Q: The target is a bacterial DUF433 domain-containing protein: MQLEDYLEFINPNEIRLKGHRIGIEDIIKYYLDGYTPEQILQELPTLNLEKIYAVITYYLQNRSAMDAYLLRLWKQREQHYQEFITHPSPLRQRLQAVKQQREQEKLKHESSVSP

The starting binder is a nanobody: QVQLQESGGGLVQPGGSLRLSCAASGFSIFLSRMYWVRQAPEKGLEWVSTIELFDGGTYYKDSVKGRFTVSRDNAKNTLYLQMNSLKPEDAAQYYCAKRKPGAPGGAKFDPDYYYRGQGTQVTVSS

Modelled complex:
Amino acid sequence: MQLEDYLEFINPNEIRLKGHRIGIEDIIKYYLDGYTPEQILQELPTLNLEKIYAVITYYLQNRSAMDAYLLRLWKQREQHYQEFITHPSPLRQRLQAVKQQREQEKLKHESSVSP
Amino acid sequence: QVQLQESGGGLVQPGGSLRLSCAASGFSIFLSRMYWVRQAPEKGLEWVSTIELFDGGTYYKDSVKGRFTVSRDNAKNTLYLQMNSLKPEDAAQYYCAKRKPGAPGGAKFDPDYYYRGQGTQVTVSS
């Protein structure tokens, strides 16, 4: 079984986990932020460890090409983000607020058990 | 191999501005989720700001939102914090931080779980 058998190569700018609508960059972003595969599974519970390890292994085996892939995605999304912040819709404003709240709650030193 | 070096601190009057820098080595800052944290004397570490990898989204503690701006320069592999309208409560040692591999979920900016530099001192005096 090849690692590529876990992946669906749609085009040069879109690689998905086969059988899922998740781009492999969504898994790789957690890995780059220091998450273990078990921690990634907690964030993406519809996956399994086999698929998560396959994506990480593919990334590590193809580091140079995959870093270039991530940079291309980032450049595309940065251009879209600039259009968004220039003319934000009410829905996008609400989504941005939700993301801000999630980040703030994660990082305020709160535990799962409060006094 | 990961190293972070903060600079740009100093003494300013209330309402003043400073720009902090965080020079990174051993990793690519544009592929990293980065944080600014601060520590006032006899207090714990306090989250200030996050910049996401990939999308470049930014997030701020409520008390600094609208006054502070985090950004990065990928060519220089450097993270910045522009601090405007500084207040006495902003006085602290400021650190940039990156999560270490395998840090537990919900880990606070504990040095065992986050890389950071030596910090740079921001003093706000009347």

A: Every structure and every effect on binding here is computed rather than measured.

Q: How would you describe the impact of D55E with R99N on binding?

A: Negative, the prediction suggests. In the parent, the best design so far, CDR3 residue R99 hydrogen-bonds to target Y35 and rests against it, while CDR2 residue D55 only grazes target W74. The candidate cannot be placed reliably on the target, and this pair alone cannot show which edit is responsible.

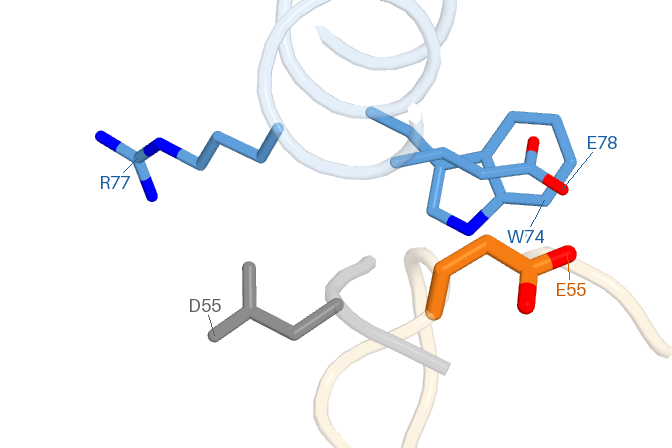
D55E is laid onto the parent's pose near target W74, R77 and E78, with the old side chain gray, the new one orange and target residues blue. Throughout, dashed lines are the polar contacts of just the one model drawn; the description keeps to bonds found in a majority of the models.

Q: How does K108E alter the way the binder recognises the target?

A: Predicted recognition worsens. K108 in CDR3 lies against target H109 and E110. A glutamate could repel E110, though without a dependable pose for the candidate that remains an inference.

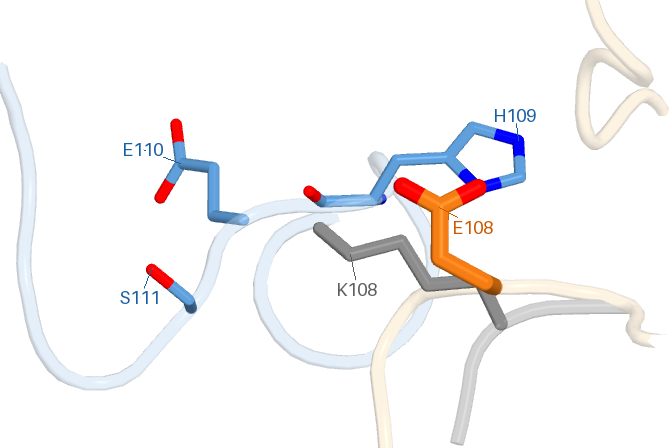
K108E is laid onto the parent's pose beside target H109, E110 and S111.

Q: Tell me plainly whether L31F helps or harms binding.

A: Neither, really, as modelled. L31 in CDR1 touches target D67, and the larger ring also reaches target L32 and L70. Elsewhere, binder D55 gains a salt bridge to target K29, and binder Q39 meets target P115. The added contacts bring no clear benefit, so the parent stays.

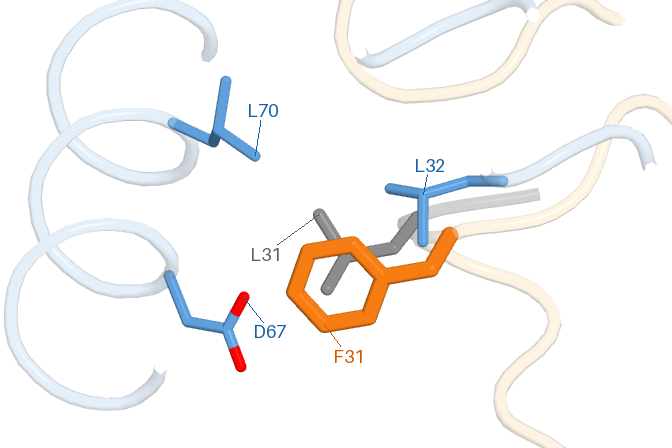
L31F is shown with target L32, D67 and L70.

Q: Does Y59L with F109L leave binding unchanged?

A: Yes, predicted binding is about the same. Binder Y59 lies along target K99, Q100 and E103, and binder F109 sits against target L107. Leucines might preserve enough nonpolar bulk along this helix, but their placement is uncertain. Neither edit is kept.

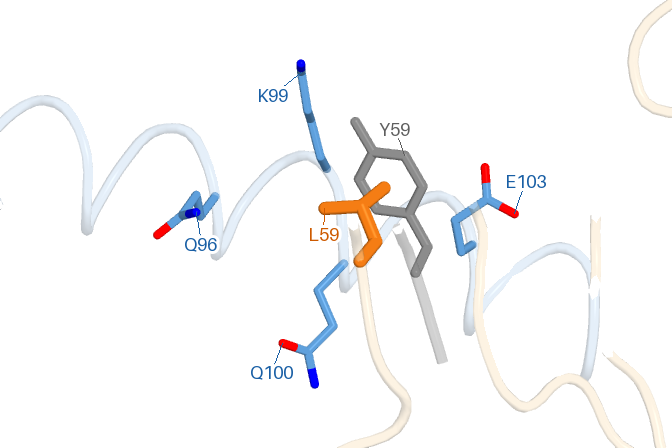
Y59L is shown with target Q96, K99, Q100 and E103.

Q: How would you describe the impact of R33I?

A: Most likely negative, by the prediction. R33 in CDR1 forms salt bridges with target D33 and E103. Isoleucine has no charge to offer either acid, which may explain the decline, although the candidate has no trustworthy pose.

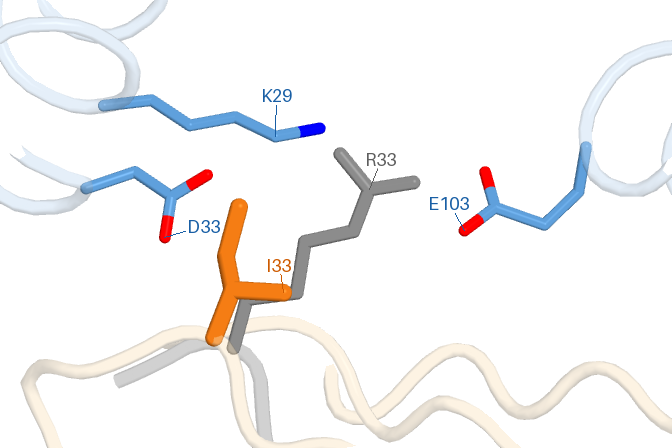
R33I is shown with target K29, D33 and E103.

Q: How does Y59H with F109Q alter recognition?

A: Recognition is predicted to worsen, and the new contacts cannot be assigned. Both rings lay along the target helix spanning K99 to L107. Since two leucines were tolerated and this more polar pair is not, nonpolar contact probably matters at one or both positions.

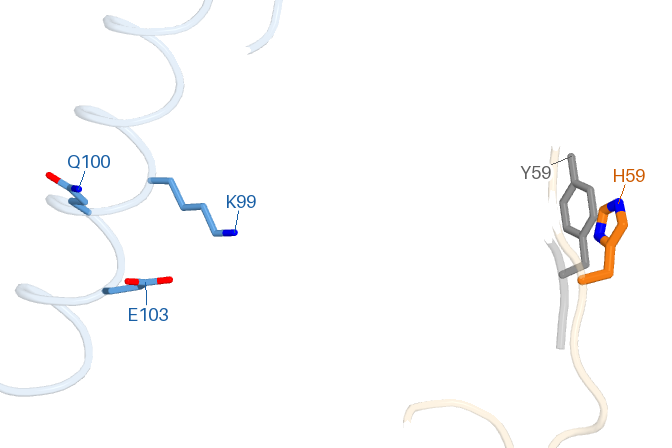
Y59H is shown with target K99, Q100 and E103.

Q: Does L31D help or harm binding?

A: It harms predicted binding. Binder L31 rests against target D67, so aspartate would replace a nonpolar contact with two neighbouring negative charges. That reading fits the tolerance of phenylalanine, but no reliable pose confirms it.

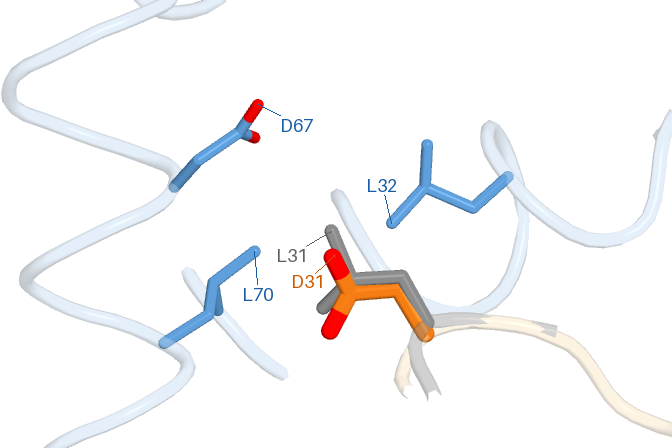
L31D is laid onto the parent's pose near target L32, D67 and L70.

Q: Does D55E alone leave binding unchanged?

A: Yes, essentially, in the prediction, so it is not kept. Aspartate grazes target W74, whereas glutamate grazes target R77 and Y81, and a backbone hydrogen bond between binder F54 and target W74 disappears. This points to R99N as the likelier cause when the two edits came together.

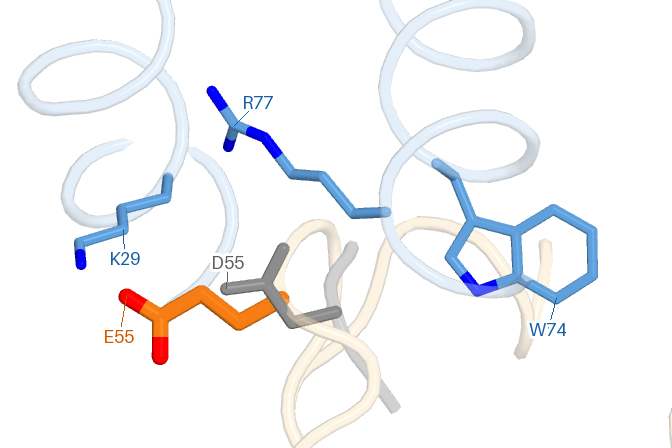
D55E is shown with target K29, W74 and R77.

Q: What impact does E52R have on binding?

A: A negligible one is predicted. E52 in CDR2 sits near the like charge of target E103, so a reversal might look attractive. The arginine cannot be placed with confidence, and the contacts do not explain the lack of gain. The starting design remains the parent.

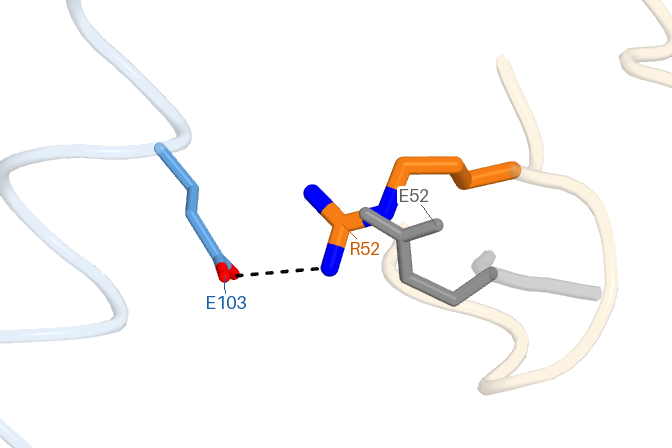
E52R is shown with target E103.

Q: How does G105L alter recognition?

A: Predicted recognition improves, and this candidate becomes the parent. The CDR3 glycine hardly reaches target Q39, while leucine settles against both target Y35 and Q39, plausibly covering surface that was left open. Binder W47 also gains contact with target S111, and binder F109 with target E110.

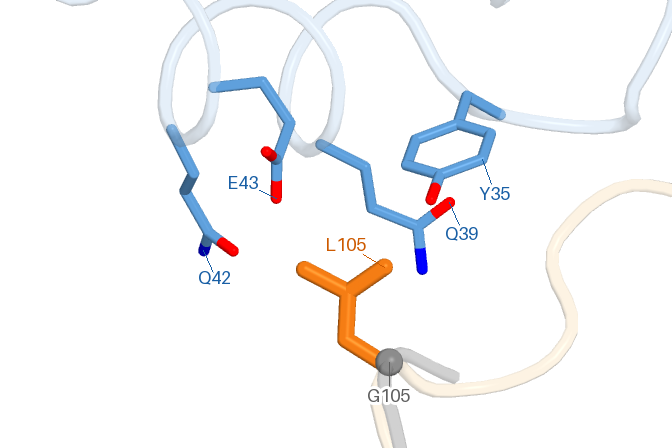
G105L is shown with target Y35, Q39, Q42 and E43.

Q: Tell me plainly whether S28N with L53S helps or harms.

A: It helps greatly, as modelled, and both edits are carried forward. In CDR1, S28 had no stable contact, and N28 just brushes target L71. In CDR2, L53 pressed against target K29 and L32, while S53 only skims target D33 and W74.

The surrounding contacts shift. Binder L31 reaches target W74, and framework R72 forms a salt bridge with target E78. Binder R33 trades its packing against target D33 for a backbone hydrogen bond and loses its bridge to target E103, while binder W47 leaves target S111. A smaller residue at 53 may let the loops seat differently, but neither edit can be credited alone.

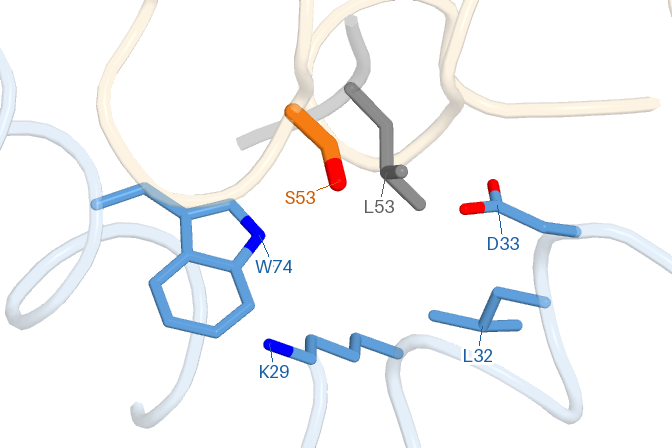
L53S is shown with target K29, L32, D33 and W74.

Q: Does G57S leave binding unchanged?

A: No, predicted binding goes up, and the edit joins the parent. The CDR2 glycine scarcely meets target Y81, whereas serine rests against it. That contact, perhaps with a less flexible loop, seems to outweigh binder L31 losing touch with target W74.

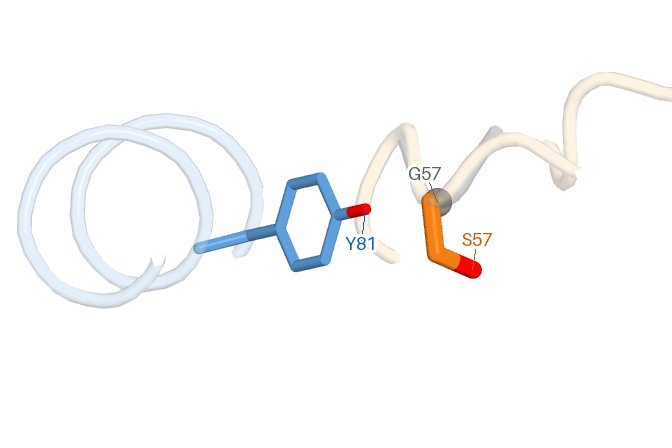
G57S is shown with target Y81.

Q: How would you describe the impact of D55A?

A: Strongly negative, the prediction says. In this parent, binder D55 lies against target R77, while alanine only brushes target W74 and E78. Binder F54 gains target L70, but binder F30, S57 and R72 lose target K75, Y81 and E78, respectively. Glutamate was tolerated in the starting design, so an acidic group near R77 may help position CDR2.

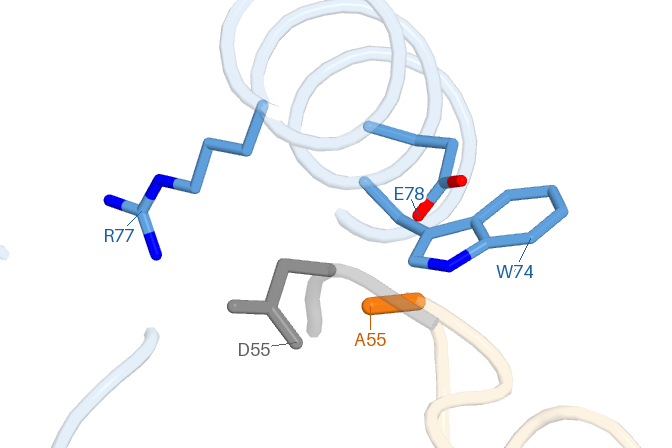
D55A is shown with target W74, R77 and E78.

Q: How does F54E alter recognition?

A: Predicted recognition is about unchanged, so the parent stays. Binder F54 leans on target K29 and W74. Glutamate keeps the W74 contact and forms salt bridges with target K29 and R77, while binder L45 gains a backbone hydrogen bond to target S112. Nearness to the target's acidic D26, and the cost of drawing a charge out of water, may offset those gains.

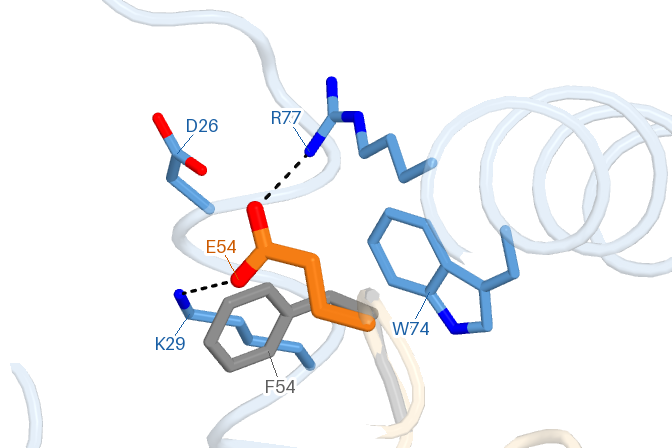
F54E is shown with target D26, K29, W74 and R77.

Q: Does F54W with L105V help or harm?

A: It harms predicted binding greatly. Tryptophan spreads across target E25, K29, L70 and L73, with a backbone hydrogen bond to target W74, while the shorter valine nearly loses target Y35 and Q39. Binder R33 loses its salt bridge to target D33, and binder F30 and D55 part from target K75 and R77. The bulky ring may displace its neighbours, valine may lack reach, or both.

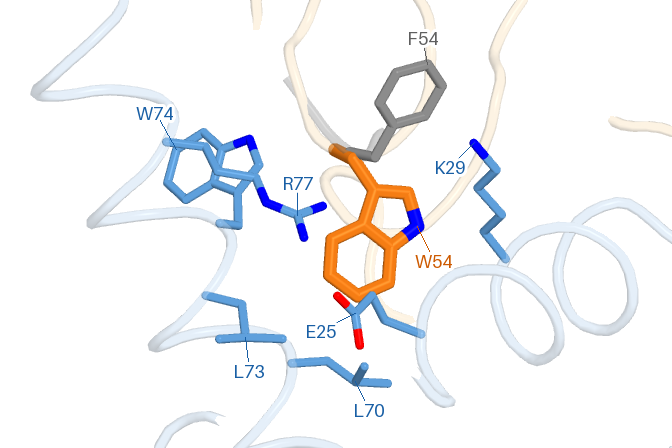
F54W is shown with target E25, K29, L70, L73, W74 and R77.

Q: Does L31G leave binding unchanged?

A: No, predicted binding falls sharply. Binder L31 now nestles against target D67, L70 and L71, and glycine holds none of them. The bridge from binder R33 to target D33 also goes, as does binder F109's contact with target S111. Binder E52 is no longer near the like charge of target D33, but that apparently cannot make up for losing a nonpolar anchor.

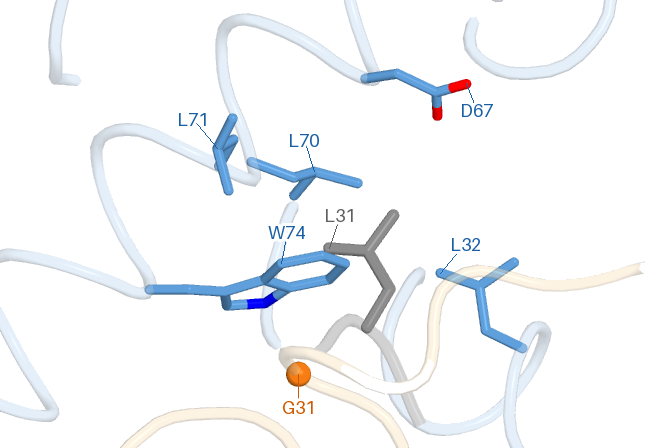
L31G is shown with target L32, D67, L70, L71 and W74.

Q: How would you describe the impact of R99V?

A: Strongly negative, as computed. Binder R99 hydrogen-bonds to the backbone of target D33 and G34 and to target Q39, and lies against target Y35. Valine has neither the reach nor the side-chain donors to do this, a likely explanation even though the candidate's pose is unresolved.

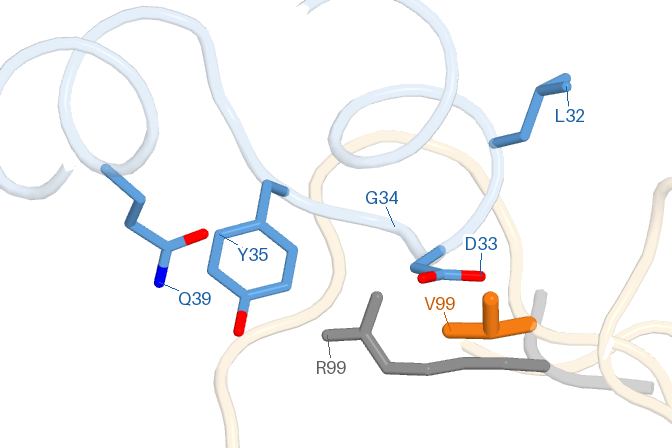
R99V is shown with target L32, D33, G34, Y35 and Q39.

Q: Which design comes out best overall?

A: The one carrying S28N, L53S, G57S and G105L. Its interface is modelled with confidence, and its predicted binding is far better than the starting design's.

Its sequence is: QVQLQESGGGLVQPGGSLRLSCAASGFNIFLSRMYWVRQAPEKGLEWVSTIESFDGSTYYKDSVKGRFTVSRDNAKNTLYLQMNSLKPEDAAQYYCAKRKPGAPLGAKFDPDYYYRGQGTQVTVSS

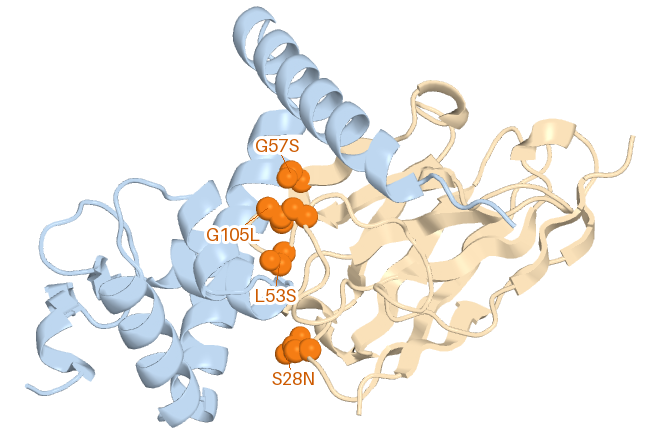
The final complex shows the target in pale blue and the binder in pale orange, with side chains that differ from the start as orange spheres.

Q: What does this target want from a binder?

A: The predictions favor a CDR3 that grips the target from D33 to Q39, with arginine at binder position 99 for hydrogen bonds and leucine at 105 to cover target Y35 and Q39. In CDR1, they favor a sizeable nonpolar residue at 31, facing target D67, L70 and L71, and arginine at 33, paired with target D33.

In CDR2, they favor an acid at 55 near target R77 and serine at 57 against target Y81. Serine at 53 is supported only together with asparagine at 28, and position 54 accepts phenylalanine or glutamate. Along the target helix from K99 to S111, aromatic or leucine side chains suit binder positions 59 and 109, with lysine at 108.

They disfavor acids at binder positions 31 and 108, trimming 31 to glycine or 55 to alanine, swapping R33 or R99 for a nonpolar residue, making 59 and 109 more polar together, and combining F54W with L105V. Extra contacts alone do not ensure better predicted binding, so each edit is best judged by what it preserves across the whole interface as well as what it adds.